The starting design is a 78-residue minibinder that lays its second helix across a patch of an aminoglycoside 6-adenylyltransferase from Alphaproteobacteria. All structures and binding effects described here are computed, and none is measured.

Target sequence: MEQAPRVSLRRATRADFDTIRRWLSRPDIQDWWGPVSATEAEVNMALSSEHGICRMIEVDGVPVGYAHAVDATLWGDSLPDDLEPGTWDLDLFVADEAHRGKGVGQVALAALREEVFATTLAVAVCVFPSVKNERAVRAYEKAGFRWQRVWDDPGVGLSWFMVSRRDDPR

Starting binder sequence: GRRDYDEAEFEGLSPEELEAKKKEIKAELKDEFIKYKKDNGSDLSDEQLEELYDALFDELWDAGVRNITLEMLIYMVP

Along that helix, binder residues Glu47, Gln48, Glu51, Leu52 and Ala55 cover a largely nonpolar surface formed by the target's Val131, Trp147, Val150 and Trp160, with binder Val77 also reaching Val131. Beside it, a target helix presents Glu134 to the binder's Lys37, Ser42 and Leu44, Arg138 to its Asp43, and Glu141 to its Gln48. All edits are to the binder, and the starting design serves as the first working design.

The first design, p.Tyr53His + p.Ala63Lys, changes two second-helix residues that have no lasting contact with the target. The model predicts essentially unaltered binding. Neither replacement engages the target, and the edits are set aside.

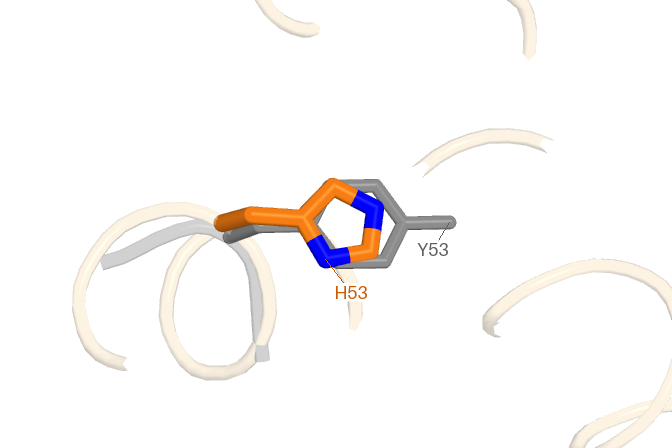
The site of p.Tyr53His, with no target residue near enough to draw; close-ups show old side chains in gray, new ones in orange and target residues in blue. Here and below, any dashes link polar atoms that lie close in one sampled model; the text counts only contacts that most of the models share.

Next, p.Ile25Val + p.Ala63Lys pairs the same lysine with a shorter side chain in the first helix, also off the interface. Predicted binding is about the same. Both positions stay clear of the target, and the working design stands.

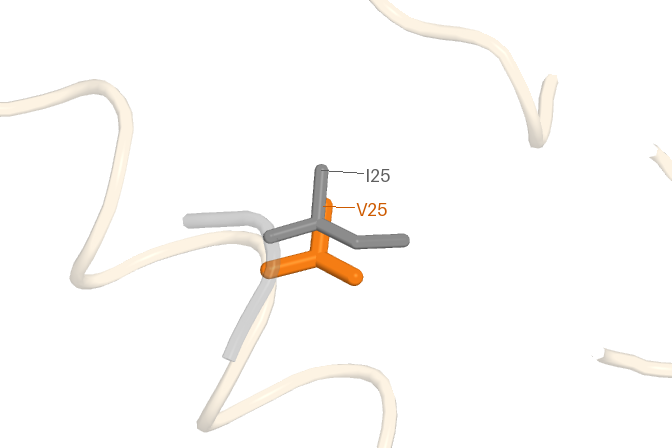
The site of p.Ile25Val, with no target residue in range.

In p.Phe57Val + p.Glu59Ser, both in the second helix, the phenylalanine is outside the interface, while the glutamate lies close to the target's Asp152. The variant is predicted to be affinity-enhancing and becomes the working design. Ser59 rests against target Leu158, and Val57 makes no contact. Relief of repulsion between two carboxylates is the likely reason, although the edits are not tested separately.

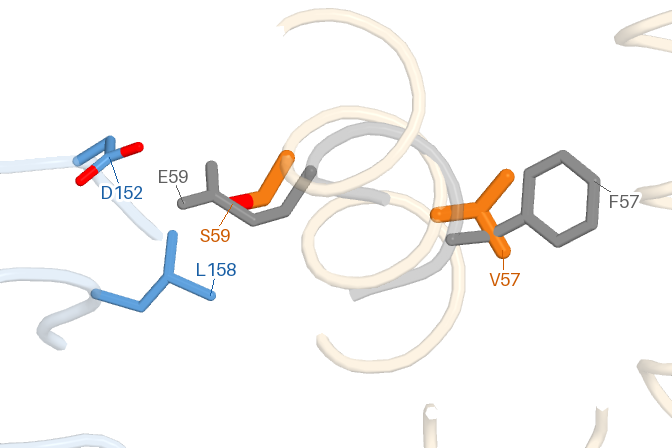
The edits p.Glu59Ser and p.Phe57Val, with target Asp152 and Leu158.

The design p.Lys37Met + p.Ser42His alters two partners of target Glu134: a salt bridge from the first helix and a hydrogen bond from the following loop. The model returns greatly impaired binding and cannot place the binder reliably. Methionine has no charge to offer the carboxylate, and histidine may be too bulky to stand in for serine.

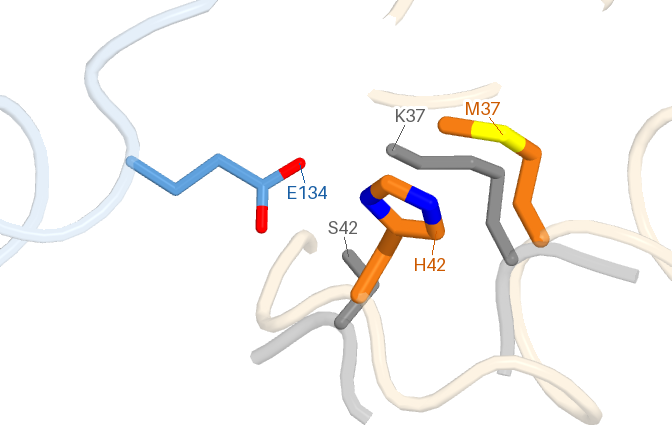
The edits p.Ser42His and p.Lys37Met, with target Glu134.

The combination p.Ser42Tyr + p.Gln48Tyr + p.Glu51Tyr + p.Leu56Lys spans the interface. In the working design, Ser42 bonds to target Glu134, Gln48 bonds to Glu141 and touches both tryptophans, and Leu56 meets Leu158. Glu51 lies over target Trp147, Arg149, Val150 and Trp160 and hydrogen-bonds to the Val150 backbone. Computed binding is sharply diminished. No trustworthy arrangement emerges; three new rings may crowd the interface, but no single edit can be blamed.

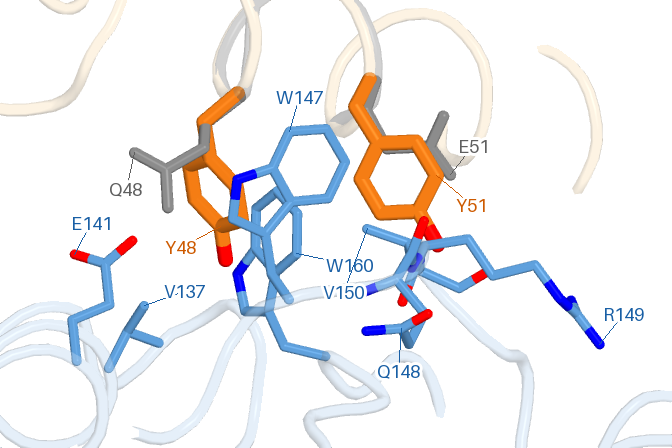
The edits p.Glu51Tyr and p.Gln48Tyr overlaid on the earlier pose, with target residues including Glu141, Trp147, Val150 and Trp160.

With p.Ser42Lys + p.Glu47Ile, the design replaces the serine bonded to target Glu134 and the glutamate lying against target Trp147. The pair is predicted to be strongly affinity-lowering, and the binder's position is again uncertain. Lysine might seem to suit a glutamate, but its long chain may not fit where the short hydroxyl does. The isoleucine could also contribute.

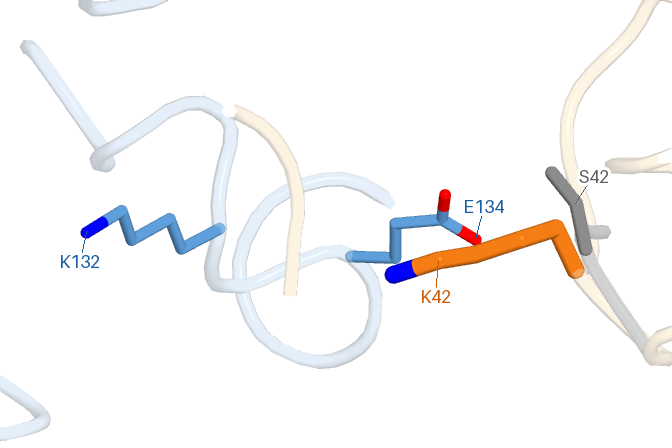
The edit p.Ser42Lys overlaid on the earlier pose, with target Lys132 and Glu134.

The edits p.Leu52Gly + p.Leu56Glu remove two second-helix leucines, the first touching target Val131 and Trp160, the second Leu158. The model indicates severely impaired binding and settles on no dependable complex. Glycine probably leaves a cavity and loosens the helix, while glutamate brings charge to a nonpolar contact.

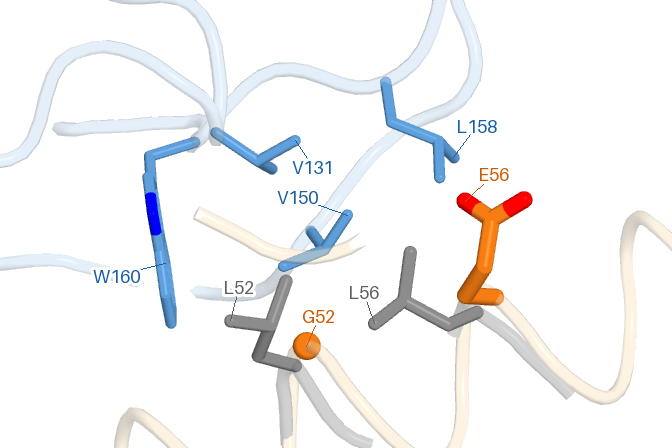
The edits p.Leu52Gly and p.Leu56Glu overlaid on the earlier pose, with target Val131, Val150, Leu158 and Trp160.

In p.Asp62Asn + p.Ile68Val, conservative changes fall in the second helix and the loop after it, at residues that do not engage the target. Predicted binding is enhanced, and this becomes the working design. Neither new residue makes a contact, and a salt bridge that the previous working design forms between binder Asp43 and target Arg138 disappears. The contacts do not explain the gain.

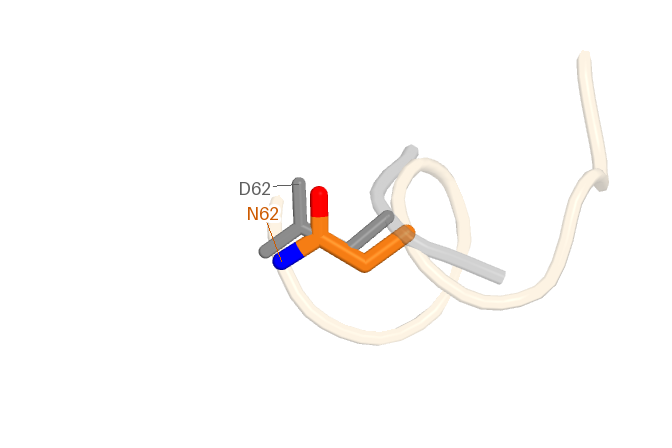
The site of p.Asp62Asn, with no target residue close enough to show.

Of the edits in p.Arg2Glu + p.Glu51Ala + p.Ala63Lys + p.Tyr75Glu, only one lies at the interface, where Glu51 covers target Trp147, Arg149, Val150 and Trp160 and makes its backbone hydrogen bond. The variant scores as affinity-enhancing in the prediction, and all four edits are carried forward. Ala51 touches only Trp147, while binder Leu44 now reaches Trp160. A small, helix-favoring residue may spare the cost of burying a carboxylate against aromatic rings, though the other edits could share the credit.

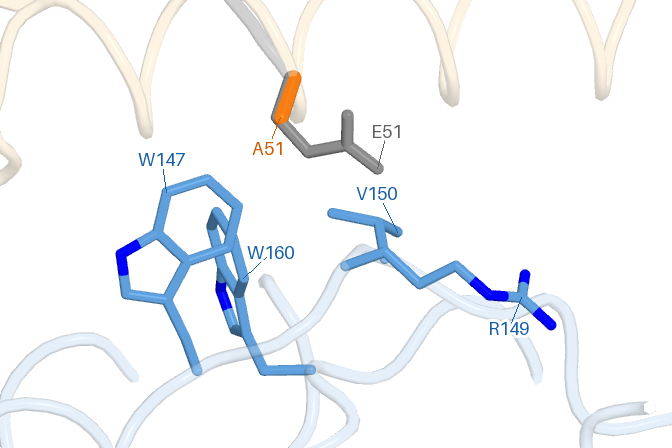
The edit p.Glu51Ala, with target Trp147, Arg149, Val150 and Trp160.

The design p.Lys37His + p.Ser59Thr changes the lysine paired with target Glu134 and the serine beside target Leu158. The model predicts impaired binding. His37 does not hold on to the target, and Thr59 only grazes Asp152 and Leu158. Binder Leu44 gains a backbone hydrogen bond to Glu134 but leaves Trp160. The missing salt bridge is a plausible cause, since histidine is shorter than lysine and mostly uncharged.

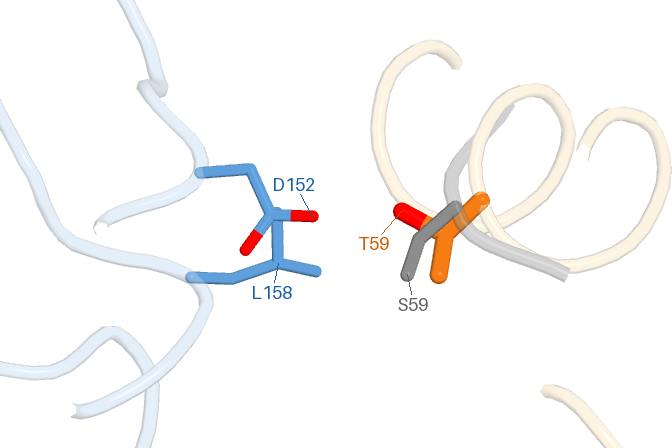
The edit p.Ser59Thr, with target Asp152 and Leu158.

In p.Tyr53His + p.Arg66Tyr, a second-helix residue and a loop residue change, both off the interface. Computed binding is largely unaffected. Neither replacement finds a partner, and binder Leu44 slips off target Trp160 at little apparent cost. The edits are not kept.

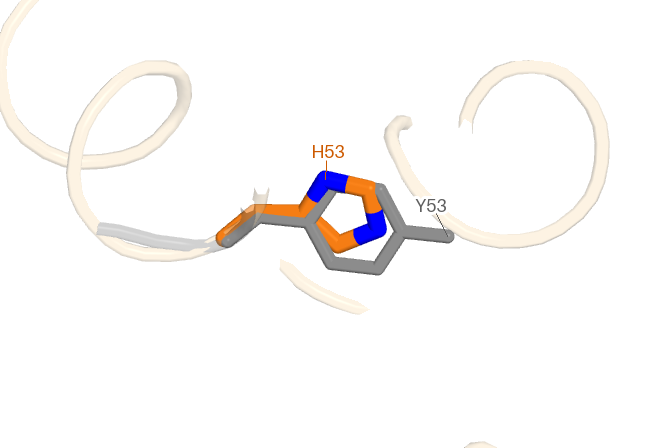
The site of p.Tyr53His, with no target residue within drawing distance.

The pair p.Glu7Asn + p.Arg66Tyr involves two loop residues with no persistent target partner. It is predicted to be roughly affinity-preserving. The new side chains also stay out of the interface, and the working design is retained.

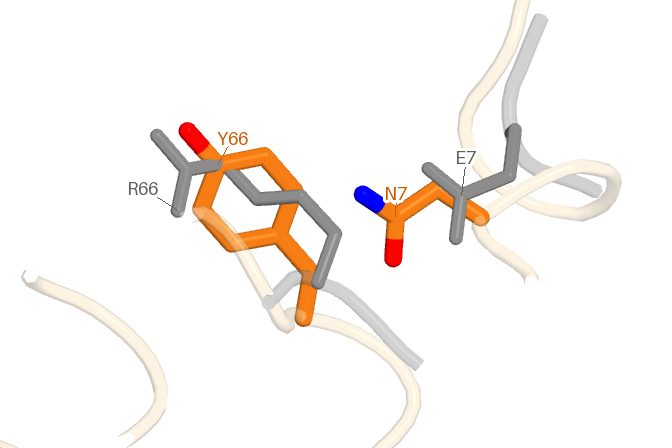
The edits p.Glu7Asn and p.Arg66Tyr, with no target residue near enough to appear.

With p.Lys37Arg + p.Gln48Leu, the edits reach the salt bridge to target Glu134 and the glutamine that bonds to target Glu141 while touching Trp147 and Trp160. The modelled result is weaker binding. Arg37 keeps the bridge and Leu48 keeps both tryptophans, but the bond to Glu141 is gone. Binder Leu44 moves from Trp160 to Arg138, and Ala51 picks up Trp160. Position 48 seems to need a polar tip as well as a body that packs, although arginine may contribute to the loss.

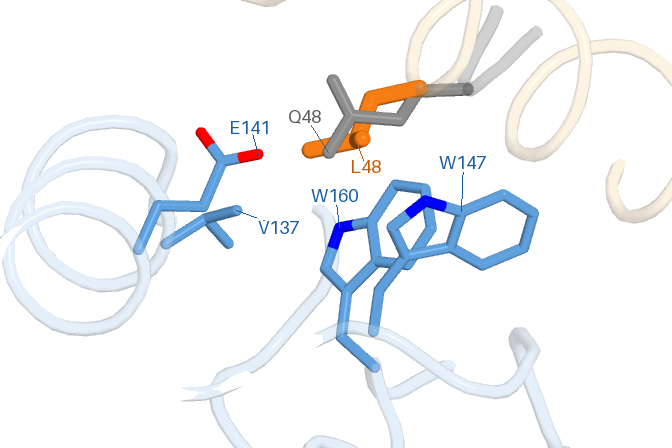
The edit p.Gln48Leu, with target Val137, Glu141, Trp147 and Trp160.

The design p.Leu44Lys + p.Val77Met replaces two loop residues, the leucine between target Glu134 and Trp160 and the valine against target Val131. Predicted binding is greatly diminished. Lys44 still touches Trp160, Met77 still touches Val131, and binder Ala55 gains Leu158, but Lys37 and Ser42 both lose their bonds to Glu134. Leu44 may help position the neighboring polar groups, a job that flexible, charged lysine would do poorly.

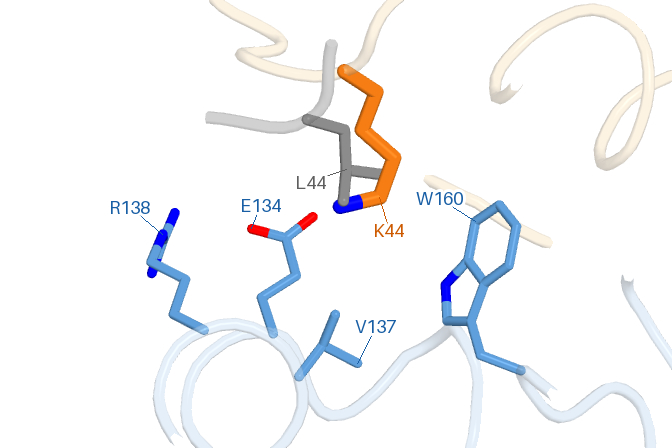
The edit p.Leu44Lys, with target Glu134, Val137, Arg138 and Trp160.

In p.Ser42Glu + p.Leu44Ile, the same loop changes at the serine bonded to target Glu134 and the leucine touching Glu134 and Trp160. The calculation marks this variant as affinity-lowering. Glu42 lies against Glu134 and makes a backbone hydrogen bond with it, Ile44 no longer reaches Trp160, and binder Gln48 loses its bond to Glu141. Neighboring negative charges and isoleucine's different branching may both disturb the fit.

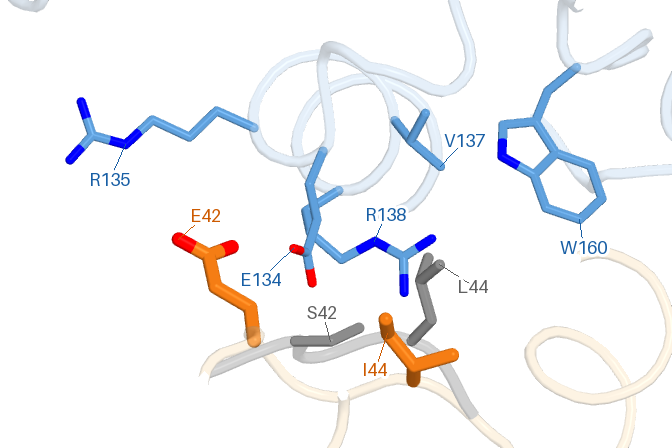
The edits p.Leu44Ile and p.Ser42Glu, with target Glu134, Arg135, Val137, Arg138 and Trp160.

The edits p.Glu47Gln + p.Ser59Ala act on the second helix where it meets target Trp147 and Leu158, respectively. The model reports little change in binding. Both contacts persist, suggesting that neither the charge at 47 nor the hydroxyl at 59 is essential. The working design stays as it is.

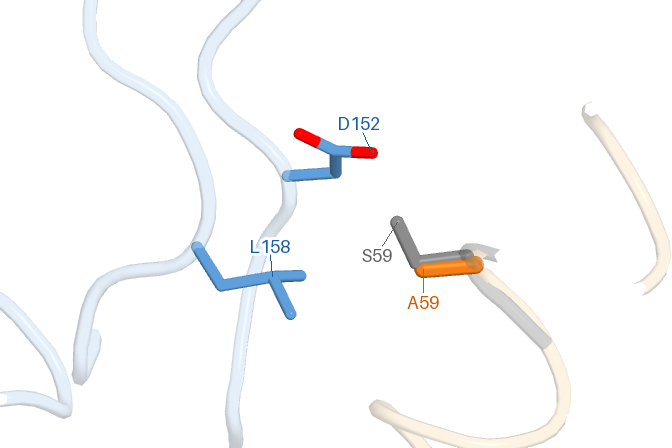
The edit p.Ser59Ala, with target Asp152 and Leu158.

In p.Asp43Gln + p.Leu52Tyr + p.Ala55Lys + p.Met76Tyr, two edits are central: Leu52 touches target Val131 and Trp160, and Ala55 touches Val150. Asp43 only brushes target Glu134 and Arg138, as Met76 does Lys132 and Leu158. Computed binding is much reduced. Gln43 meets Arg138 and forms a backbone hydrogen bond with Glu134, Tyr52 adds Leu158 to its contacts, and Lys55 stays on Val150. However, Tyr76 is disengaged, and binder Ser59 and Val77 lose Leu158 and Val131. The larger central side chains may prop the binder away from the surface.

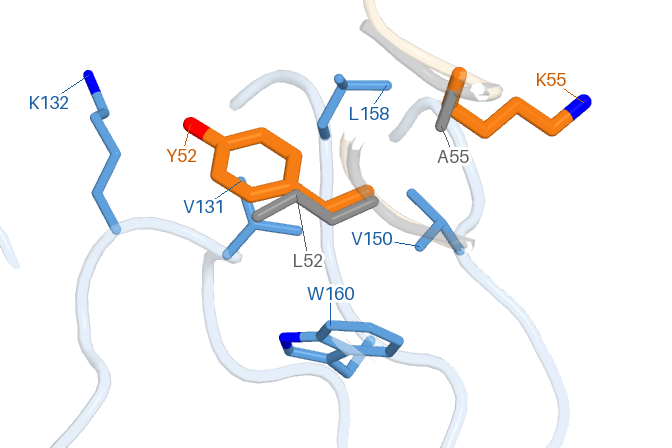
The edits p.Leu52Tyr and p.Ala55Lys, with target Val131, Lys132, Val150, Leu158 and Trp160.

The best design overall therefore carries p.Arg2Glu + p.Phe57Val + p.Glu51Ala + p.Glu59Ser + p.Asp62Asn + p.Ala63Lys + p.Ile68Val + p.Tyr75Glu. It is predicted to bind far better than the starting design, and its interface is modelled with confidence.

Final binder sequence: GERDYDEAEFEGLSPEELEAKKKEIKAELKDEFIKYKKDNGSDLSDEQLEALYDALVDSLWNKGVRNVTLEMLIEMVP

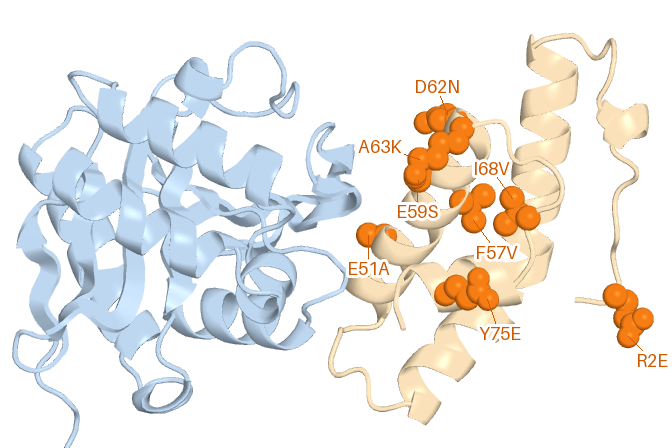
The final complex, with the target in pale blue, the binder in pale orange and side chains that differ from the start as orange spheres.

For this target, the predictions favor a closely fitted nonpolar patch edged by specific polar bonds, though the role of each position is inferred from combined edits. Target Glu134 is best served by a long positive side chain at binder position 37, a small serine at 42 and leucine at 44. Glutamine at 48 bonds to target Glu141 while covering Trp147 and Trp160. Leucines at 52 and 56 and valine at 77 suit the target's Val131, Trp160 and Leu158, with small alanines at 51 and 55 against Trp147 and Val150. Position 47 accepts glutamate or glutamine, and 59 a small neutral residue such as serine or alanine. The predictions disfavor acidic side chains beside target Asp152 or Glu134, larger residues at 42, the loss of polar bonding at 37 or 48, and cavities, added charge or extra bulk in the nonpolar center.